# An antibody Fv against the chaperone-modulator protein CbpM

Target, CbpM from Pseudomonadota: MIVLDEEEITLADLTRTCRVRTEWVMELVDEGVIEPRSHAGPQWRFSATSIVRIQKAQRLQSDLGVNVPGIALALQLLDRIDNLESRLRAASVRPELHDHDDD

Starting Fv: VH: EVQLQQSGAELVKPGASVKLSCTASGFTSTLYFIHWVKQRPEQGLEWIGRILPFAGLTKYDPKFQGKATITADTSSNAAYLQLSSLTSEDTAVYFCARYSGNKAYWGQGTLVTVSS VL: DIVLTQSPASLAVSLGQRATISCRASESLYDSGYNYLHWYQQKPGQPPKLLIYRASNLQSGIPTRFSGSGSRTDFTLTINPVEADDVATYYCQQSYNEVYAFGGGTKLEIK

Predicted structure:
Amino acid sequence: MIVLDEEEITLADLTRTCRVRTEWVMELVDEGVIEPRSHAGPQWRFSATSIVRIQKAQRLQSDLGVNVPGIALALQLLDRIDNLESRLRAASVRPELHDHDDD
Amino acid sequence: EVQLQQSGAELVKPGASVKLSCTASGFTSTLYFIHWVKQRPEQGLEWIGRILPFAGLTKYDPKFQGKATITADTSSNAAYLQLSSLTSEDTAVYFCARYSGNKAYWGQGTLVTVSS
Amino acid sequence: DIVLTQSPASLAVSLGQRATISCRASESLYDSGYNYLHWYQQKPGQPPKLLIYRASNLQSGIPTRFSGSGSRTDFTLTINPVEADDVATYYCQQSYNEVYAFGGGTKLEIK
């Protein structure tokens, strides 16, 4: 639902807020951990949700010593686990009130 | 039950300061911006600035630098607009606003009247 | 800073006719497939109400007689057909950069 979160912060605000180096954020972008919303002009912009993802990346690096490729793999695996668990819950619990009641 | 509730009307003297509040309820996301917008009587909308409460990040329209200060308190889900050195030009309705999904949510507005 | 210029400042339209409101931006609002220009309706004593987001997307609950078009610097809000309930002031607003801006507004009246 990328359209639903249109408000963005600059790379400078992101790095200051998360207390990380720009170079490290660029490594996260290169590995697909976070994705900039805009490449127009000199300012890269990110969804505010990137703050949470960078905080997760910091925990993996600080607590476990994984490098950025390892962070990317770990987060991809965690994302897949969340996705699979969500699908499992939906498949296991079907609303008896019918799926058409959603509108 | 998604709403932004603003503080009540203010009648203040020139030169004083005032602090307006905007409290969010019913929202599911904690990563959100609160915007402040000014509207003088019979005039258009003027964007003042915004805050990301989670991080304390603010941005202002340059014409409000030094006039407006936006703060937030995450424990109470509130944002604040402080206006300093009030003049008659500050008499207006002040709105807070937030996006969630593809929707824009607005508070009811707070009238500030600066009267000598 | 990005300046939004709306025209006309006021508009009188007969019921059942088409109303067209223009918004021109001082810089392109286009990035990565989207135009960051939005349209709001405001009636006296009420907060603004979002009609159109990202130039052309109709907000949920808004009648289909409202539509938006345009790209980059030139944007249009169209109301067709105009109904009595549409008497209001209409604003464009950009979210392209972190310093948002509103257009000056267009007051719609019924002839």
């Amino acid at each position: 639902m990328i359209v639903l979160d249109e408000e963005e912060i600059t790379l400078a605000d992101l790095t200051r807020t998360c207390r990380v180096r720009t170079e490290w954020v660029m490594e996260l972008v290169d590995e697909g951990v976070i994705e900039p919303r805009s490449h127009a002009g000199p300012q890269w912009r990110f969804s505010a949700t990137s703050i949470v993802r960078i905080q997760k990346a910091q925990r993996l690096q600080s607590d476990l010593g994984v490098n950025v490729p390892g962070i990317a793999l770990a987060l991809q695996l965690l994302d897949r686990i969340d996705n699979l668990e969500s699908r499992l819950r939906a498949a296991s619990v079907r609303p008896e009130l019918h799926d058409h009641d959603d509108d | 039950e998604v709403q932004l509730q603003q503080s009540g009307a203010e009648l203040v003297k020139p030169g004083a300061s005032v602090k307006l509040s905007c409290t969010a309820s019913g929202f599911t996301s904690t990563l959100y911006f609160i915007h402040w917008v000014k509207q003088r009587p019979e005039q258009g909308l003027e964007w003042i600035g915004r805050i990301l409460p989670f991080a304390g990040l603010t941005k202002y329209d340059p014409k409000f630098q030094g006039k407006a200060t936006i703060t937030a308190d995450t424990s109470s889900n509130a944002a604040y607009l402080q206006l300093s050195s009030l003049t008659s030009e500050d008499t207006a309705v002040y709105f807070c606003a937030r996006y969630s999904g593809n929707k824009a949510y607005w508070g009811q507005g707070t009238l500030v009247t600066v009267s000598s | 800073d990005i300046v939004l210029t709306q025209s006309p400042a006021s508009l009188a339209v007969s019921l059942g006719q088409r109303a067209t409101i223009s918004c021109r931006a001082s810089e392109s609002l286009y990035d990565s497939g989207y135009n960051y220009l939005h349209w709001y309706q405001q009636k006296p004593g009420q907060p603004p109400k979002l009609l159109i987001y990202r130039a052309s997307n109709l907000q949920s609950g808004i009648p289909t007689r409202f539509s938006g078009s345009g790209s980059r610097t030139d944007f249009t809000l169209t109301i067709n057909p105009v109904e009595a309930d549409d008497v209001a002031t209409y604003y464009c607003q950009q979210s392209y950069n972190e310093v948002y801006a509103f257009g000056g507004g267009t007051k719609l009246e019924i002839k």

All structures and binding effects described here were predicted by computation, and none was measured. Residues are numbered sequentially along each chain, without an antibody numbering scheme.

The site on CbpM comprised its N-terminal loop, a strand from E8 to T10, and helical surfaces carrying D13, T17 and A48 through V52. In the starting model, target E7 formed a salt bridge with heavy-chain R50 and hydrogen bonds with heavy-chain H35 and light-chain Y100. Heavy-chain L31, L52 and F54 lay against the helix bearing A48, while the light chain reached target V3, S38 and R45. Each trial was compared with the parent, the best design up to that point.

## Trial 1: heavy-chain N102→F

With heavy-chain N102→F, the design ranked about level with the parent, which was retained. The asparagine, in CDR-H3, had only grazed target V3 and L4, and phenylalanine made equally faint contact with I2 and D5. The ring apparently found no surface to bury itself against.

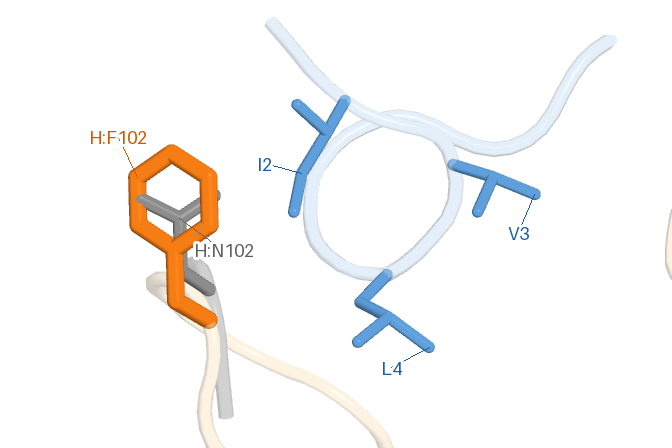
Heavy-chain N102→F beside target I2, V3 and L4, with the old side chain gray, the new one orange and target residues blue. Throughout, dashed lines are the polar contacts of just the one model drawn; the discussion ignores those that don't recur across predictions.

## Trial 2: heavy-chain A55→V + light-chain E98→T

Heavy-chain A55→V + light-chain E98→T was predicted to improve binding, and this design became the parent. In CDR-H2, alanine had scarcely reached target T17, whereas the larger valine packed against T17 and I51. In CDR-L3, glutamate had rested on target T10, close to the like charge of D13; the neutral threonine lay against I9 instead.

Nearby, heavy-chain L57 gained contact with target I9, while light-chain D31 lost its salt bridge to target R45. Fuller hydrophobic packing and relief of charge repulsion were both plausible causes, but neither replacement was tested alone.

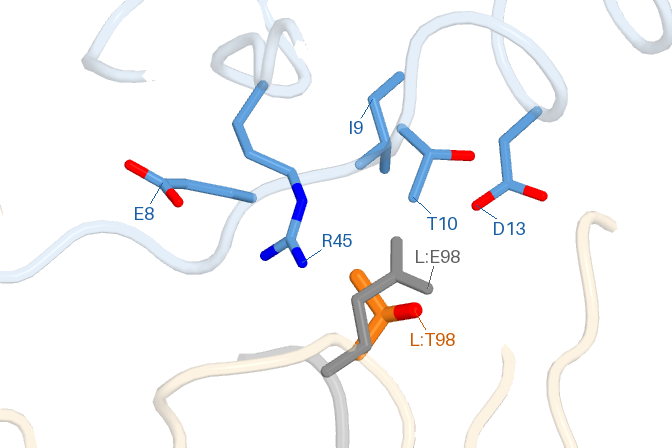
Light-chain E98→T with target E8, I9, T10, D13 and R45.

## Trial 3: heavy-chain L57→I

Predicted affinity decreased sharply with heavy-chain L57→I, and the parent stood. Leucine in CDR-H2 had packed against target I9 and D13, but the isoleucine variant could not be placed reliably on the target. Isoleucine has the same volume and branches closer to the backbone, so the position seemed sensitive to shape.

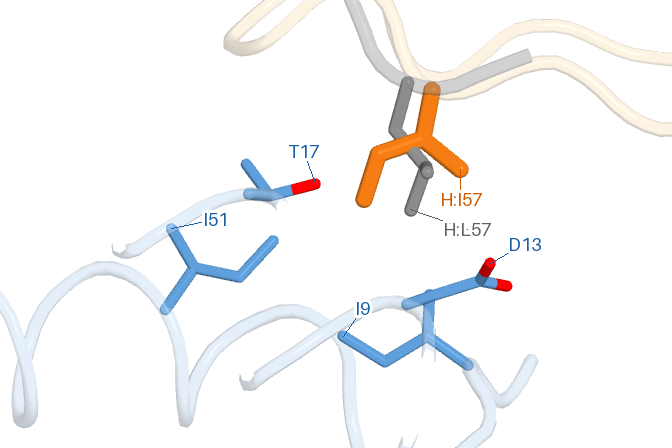
Heavy-chain L57→I with target I9, D13, T17 and I51.

## Trial 4: heavy-chain F54→K

Heavy-chain F54→K left predicted affinity essentially unchanged and was not carried forward. The CDR-H2 phenylalanine had covered target I51 and V52; lysine kept only the contact with V52. Its methylene groups may have supplied enough nonpolar surface while the charged tip remained in solvent.

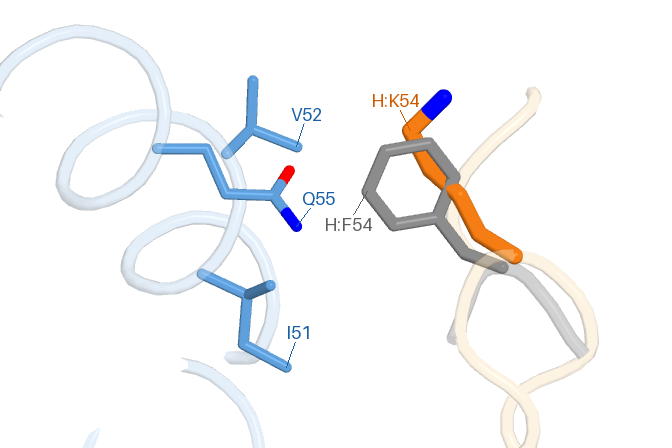
Heavy-chain F54→K with target I51, V52 and Q55.

## Trial 5: heavy-chain L57→A

The heavy-chain L57→A variant ranked far lower than the parent and was discarded. No dependable binding pose emerged. A methyl group probably could not span the distance to target I9 and D13 that leucine had bridged.

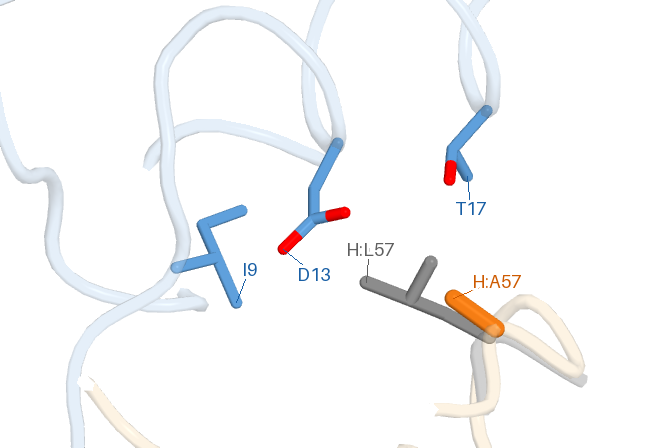
Heavy-chain L57→A, laid onto the parent's pose, with target I9, D13 and T17.

## Trial 6: heavy-chain L31→I + R50→W

Together, heavy-chain L31→I + R50→W were predicted to impair binding severely, so the parent was kept. L31, in CDR-H1, had packed against target T49 and V52. R50, in CDR-H2, had paired with the charge of target E7 and hydrogen-bonded to the backbone of E8.

The variant's position on the target was uncertain. Exchanging arginine for a bulky, uncharged indole was the more drastic change, since it removed the countercharge for E7, but this trial could not separate the two effects.

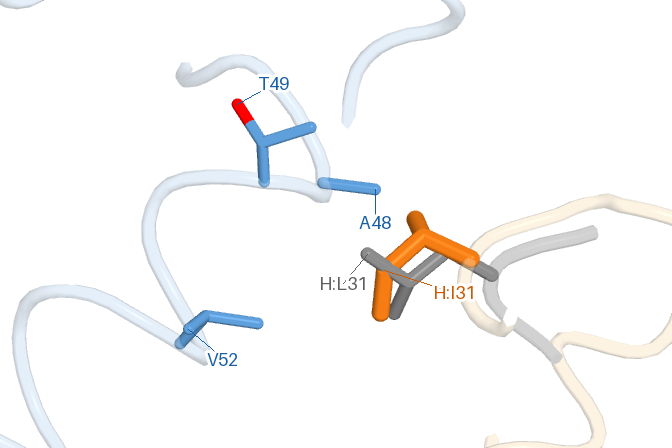
Heavy-chain L31→I with target A48, T49 and V52.

## Trial 7: heavy-chain L57→F

Heavy-chain L57→F brought a large decrease in predicted affinity and was dropped. Leucine's packing on target I9 and D13 again gave way to an unreliable pose. With an isomer, a smaller residue and an aromatic one all faring badly, the likely requirement was leucine's particular length and branching, beyond hydrophobicity alone.

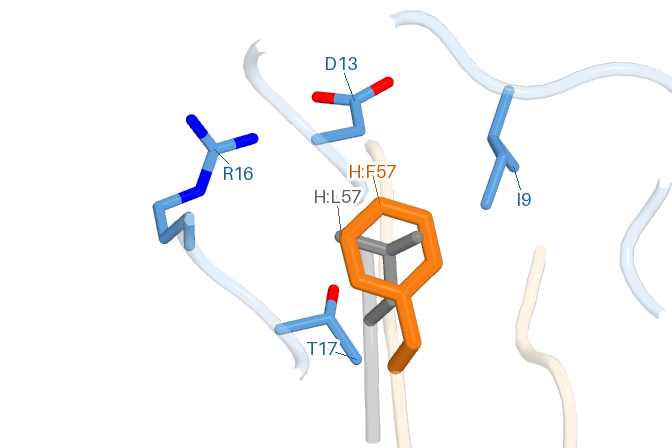
Heavy-chain L57→F with target I9, D13, R16 and T17.

## Trial 8: light-chain D31→Y

After light-chain D31→Y, the design ranked lower, and the parent remained in place. Aspartate in CDR-L1 had only brushed target S38, whereas tyrosine packed against it. The added contact did not explain the decline, a reminder that touching more of a target need not help.

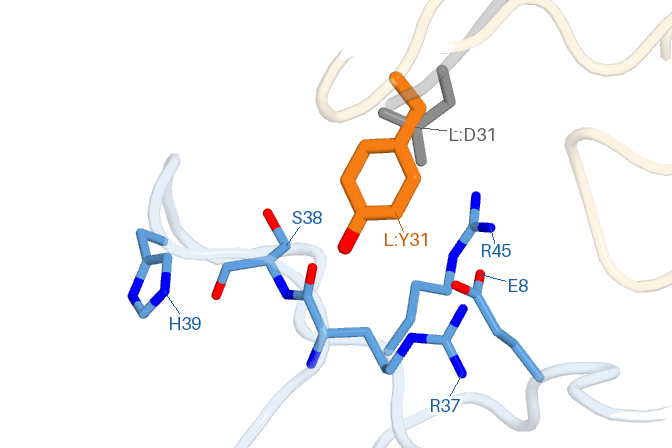
Light-chain D31→Y with target E8, R37, S38, H39 and R45.

## Trial 9: light-chain D31→E + R54→I

Light-chain D31→E + R54→I ranked far lower and was set aside. In the parent, D31 had made marginal contact with target S38, and R54, in CDR-L2, with target V3 and L4. The variant had no well-defined pose, which the loss of such faint contacts hardly explained. Removing a positive charge near the acidic N-terminal stretch of CbpM may have mattered, although neither replacement was isolated.

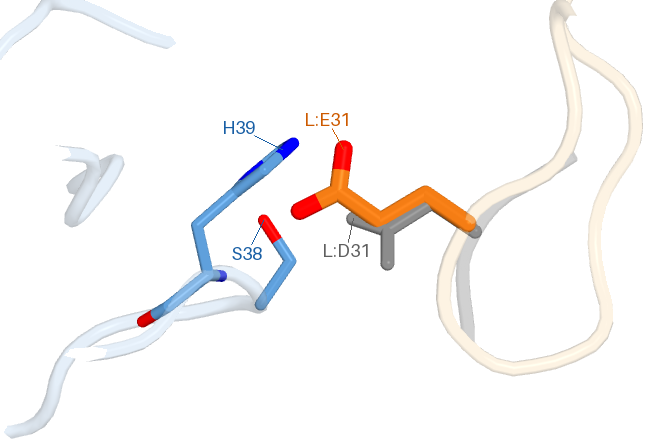
Light-chain D31→E, laid onto the parent's pose, with target S38 and H39.

## Trial 10: heavy-chain F33→L

Heavy-chain F33→L was predicted to impair binding greatly and was not adopted. The CDR-H1 phenylalanine had lain against target E7, I9 and A48, linking the loop, strand and helix of the site. With leucine, the complex could no longer be modelled with confidence. A broad, flat ring was probably needed to cover this junction.

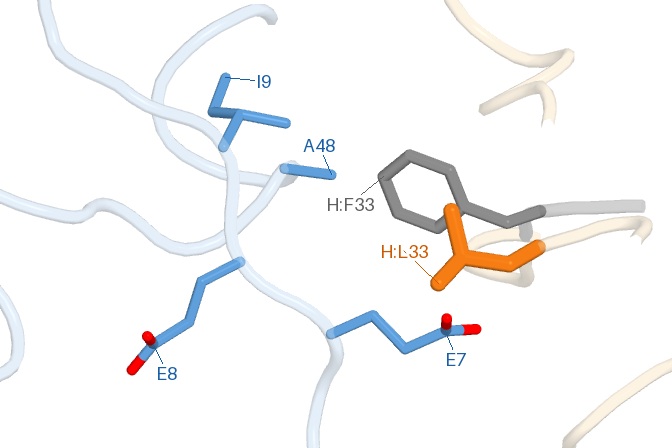
Heavy-chain F33→L, laid onto the parent's pose, with target E7, E8, I9 and A48.

## Trial 11: heavy-chain N102→S

Predicted binding held steady with heavy-chain N102→S, and the parent was unchanged. Asparagine had lightly touched target L4, and the shorter serine made no persistent contact. As with phenylalanine, the result suggested that this side chain contributed little in the designs tested so far.

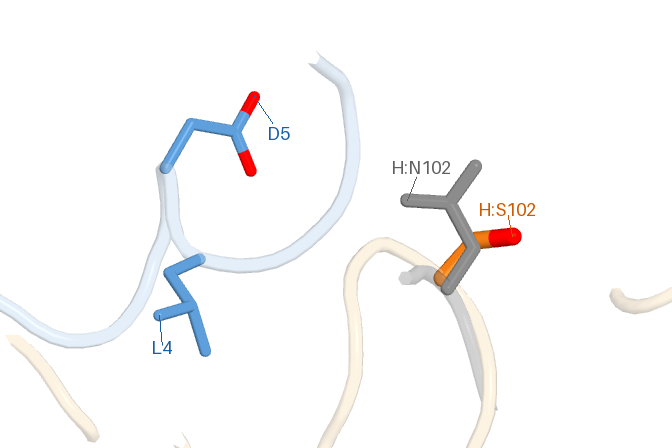
Heavy-chain N102→S with target L4 and D5.

## Trial 12: heavy-chain K59→H

Predicted affinity increased with heavy-chain K59→H, giving a new parent. Lysine in CDR-H2 had formed a salt bridge with target D13; histidine hydrogen-bonded to the same residue and also packed against it. Surface salt bridges often yield little, because water competes for the charges and a flexible side chain must be immobilized. The compact imidazole may have offered a better fit at lower cost.

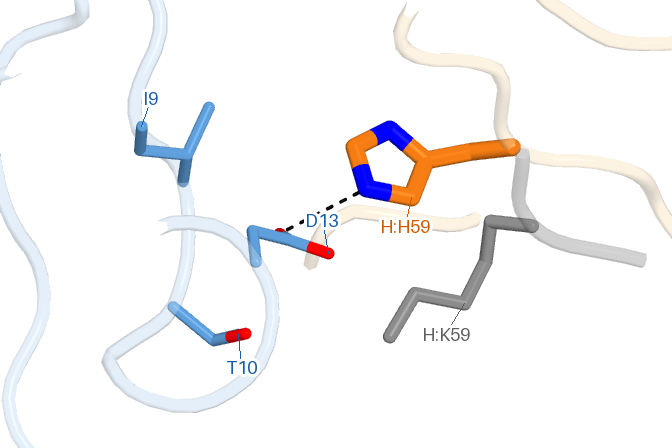
Heavy-chain K59→H with target I9, T10 and D13.

## Trial 13: heavy-chain L31→I

On its own, heavy-chain L31→I ranked higher and was carried forward as the parent. Isoleucine touched the same target residues as leucine: A48, T49 and V52. The differences appeared elsewhere, as heavy-chain F33 regained contact with target A48 and heavy-chain Y99 packed against target L4 and D5.

The β-branched side chain may have seated the heavy chain more snugly. This result also pointed to R50→W as the likely source of the loss in trial 6, though the parents differed.

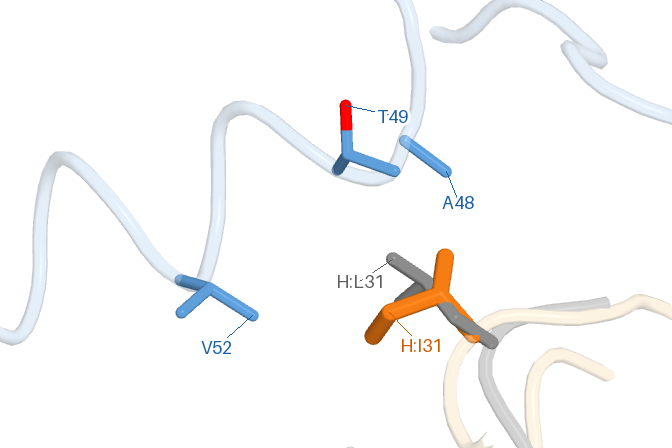
Heavy-chain L31→I with target A48, T49 and V52.

## Trial 14: heavy-chain G101→I

Heavy-chain G101→I was predicted to impair binding, leaving the parent in place. The backbone of this CDR-H3 glycine had hydrogen-bonded to target D5, including its main chain. Isoleucine lost that bonding and packed against target V3 instead. Heavy-chain F33 also parted from target A48, and heavy-chain Y99 from target L4 and D5. Adding a side chain seemed to prevent the close approach of the two backbones.

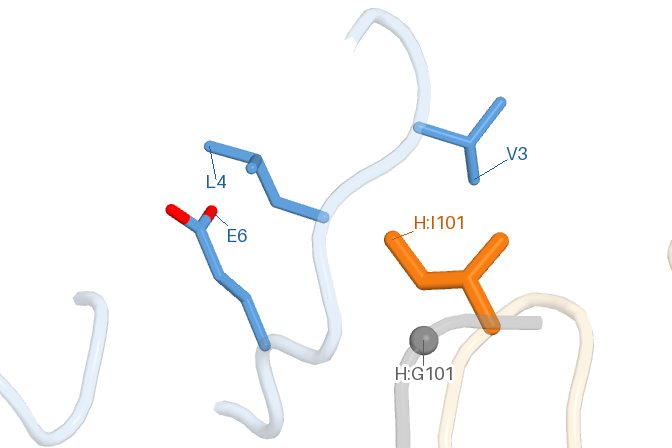
Heavy-chain G101→I, with the parent laid onto the new pose, beside target V3, L4 and E6.

## Trial 15: light-chain D31→P

The light-chain D31→P variant ranked much like the parent and did not displace it. Aspartate's glancing contact with target S38 disappeared, and proline made no lasting contact of its own. The acid therefore appeared dispensable here, so its removal was unlikely to account for the decline seen with tyrosine.

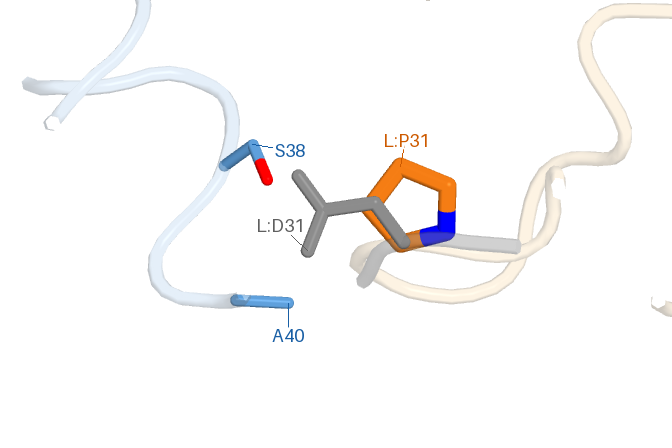
Light-chain D31→P with target S38 and A40.

## Trial 16: heavy-chain G101→A

With heavy-chain G101→A, predicted affinity decreased, and glycine was retained. Backbone hydrogen bonding to target D5 dwindled to a faint touch. Heavy-chain F33 lost contact with target A48, Y99 with target D5, and N102 lost its hydrogen bond to the backbone of target L4. Even a methyl group seemed too much, whether through crowding or by restricting a loop conformation open to glycine.

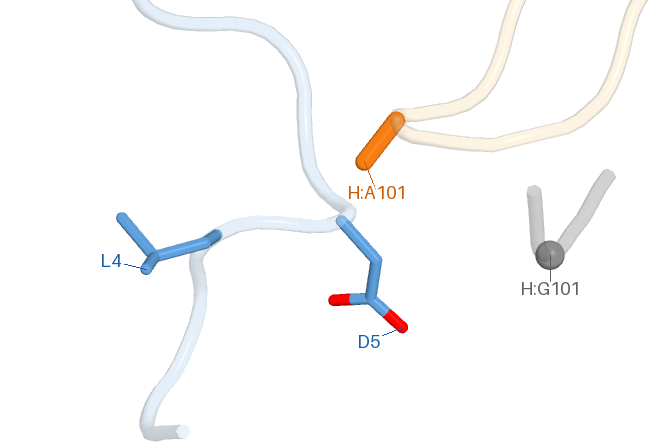
Heavy-chain G101→A, with the parent laid onto the new pose, beside target L4 and D5.

## The final design

The best design came from trial 13 and combined heavy-chain L31→I + A55→V + K59→H with light-chain E98→T. It ranked far higher than the starting Fv, and its interface was predicted with confidence.

Final Fv: VH: EVQLQQSGAELVKPGASVKLSCTASGFTSTIYFIHWVKQRPEQGLEWIGRILPFVGLTHYDPKFQGKATITADTSSNAAYLQLSSLTSEDTAVYFCARYSGNKAYWGQGTLVTVSS VL: DIVLTQSPASLAVSLGQRATISCRASESLYDSGYNYLHWYQQKPGQPPKLLIYRASNLQSGIPTRFSGSGSRTDFTLTINPVEADDVATYYCQQSYNTVYAFGGGTKLEIK

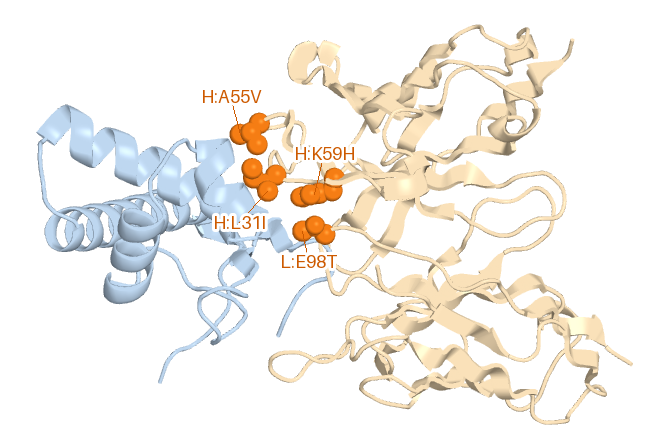
The final complex, with CbpM pale blue, the Fv pale orange and side chains that differ from the start as orange spheres.

## What CbpM asks of a binder

The predictions favored a polar anchor surrounded by closely fitted nonpolar side chains. Target E7 was held by the positive charge of heavy-chain R50 and by hydrogen bonds from heavy-chain H35 and light-chain Y100. Beside it, the heavy chain did best with an aromatic F33 over target E7, I9 and A48, leucine at 57 against I9 and D13, and isoleucine at 31 on the helix bearing A48. Target D13 was better served by heavy-chain H59 than by lysine, and heavy-chain G101 allowed backbone pairing with target D5. Heavy-chain V55 and a neutral light-chain T98 were favored as a pair.

The models argued against resizing or rebranching heavy-chain L57, removing the ring of F33, or adding a side chain at G101. More tentatively, they disfavored giving up heavy-chain R50 or light-chain R54. Heavy-chain positions 54 and 102 tolerated the replacements tried without predicted gain, while light-chain position 31 accepted proline but fared worse with tyrosine.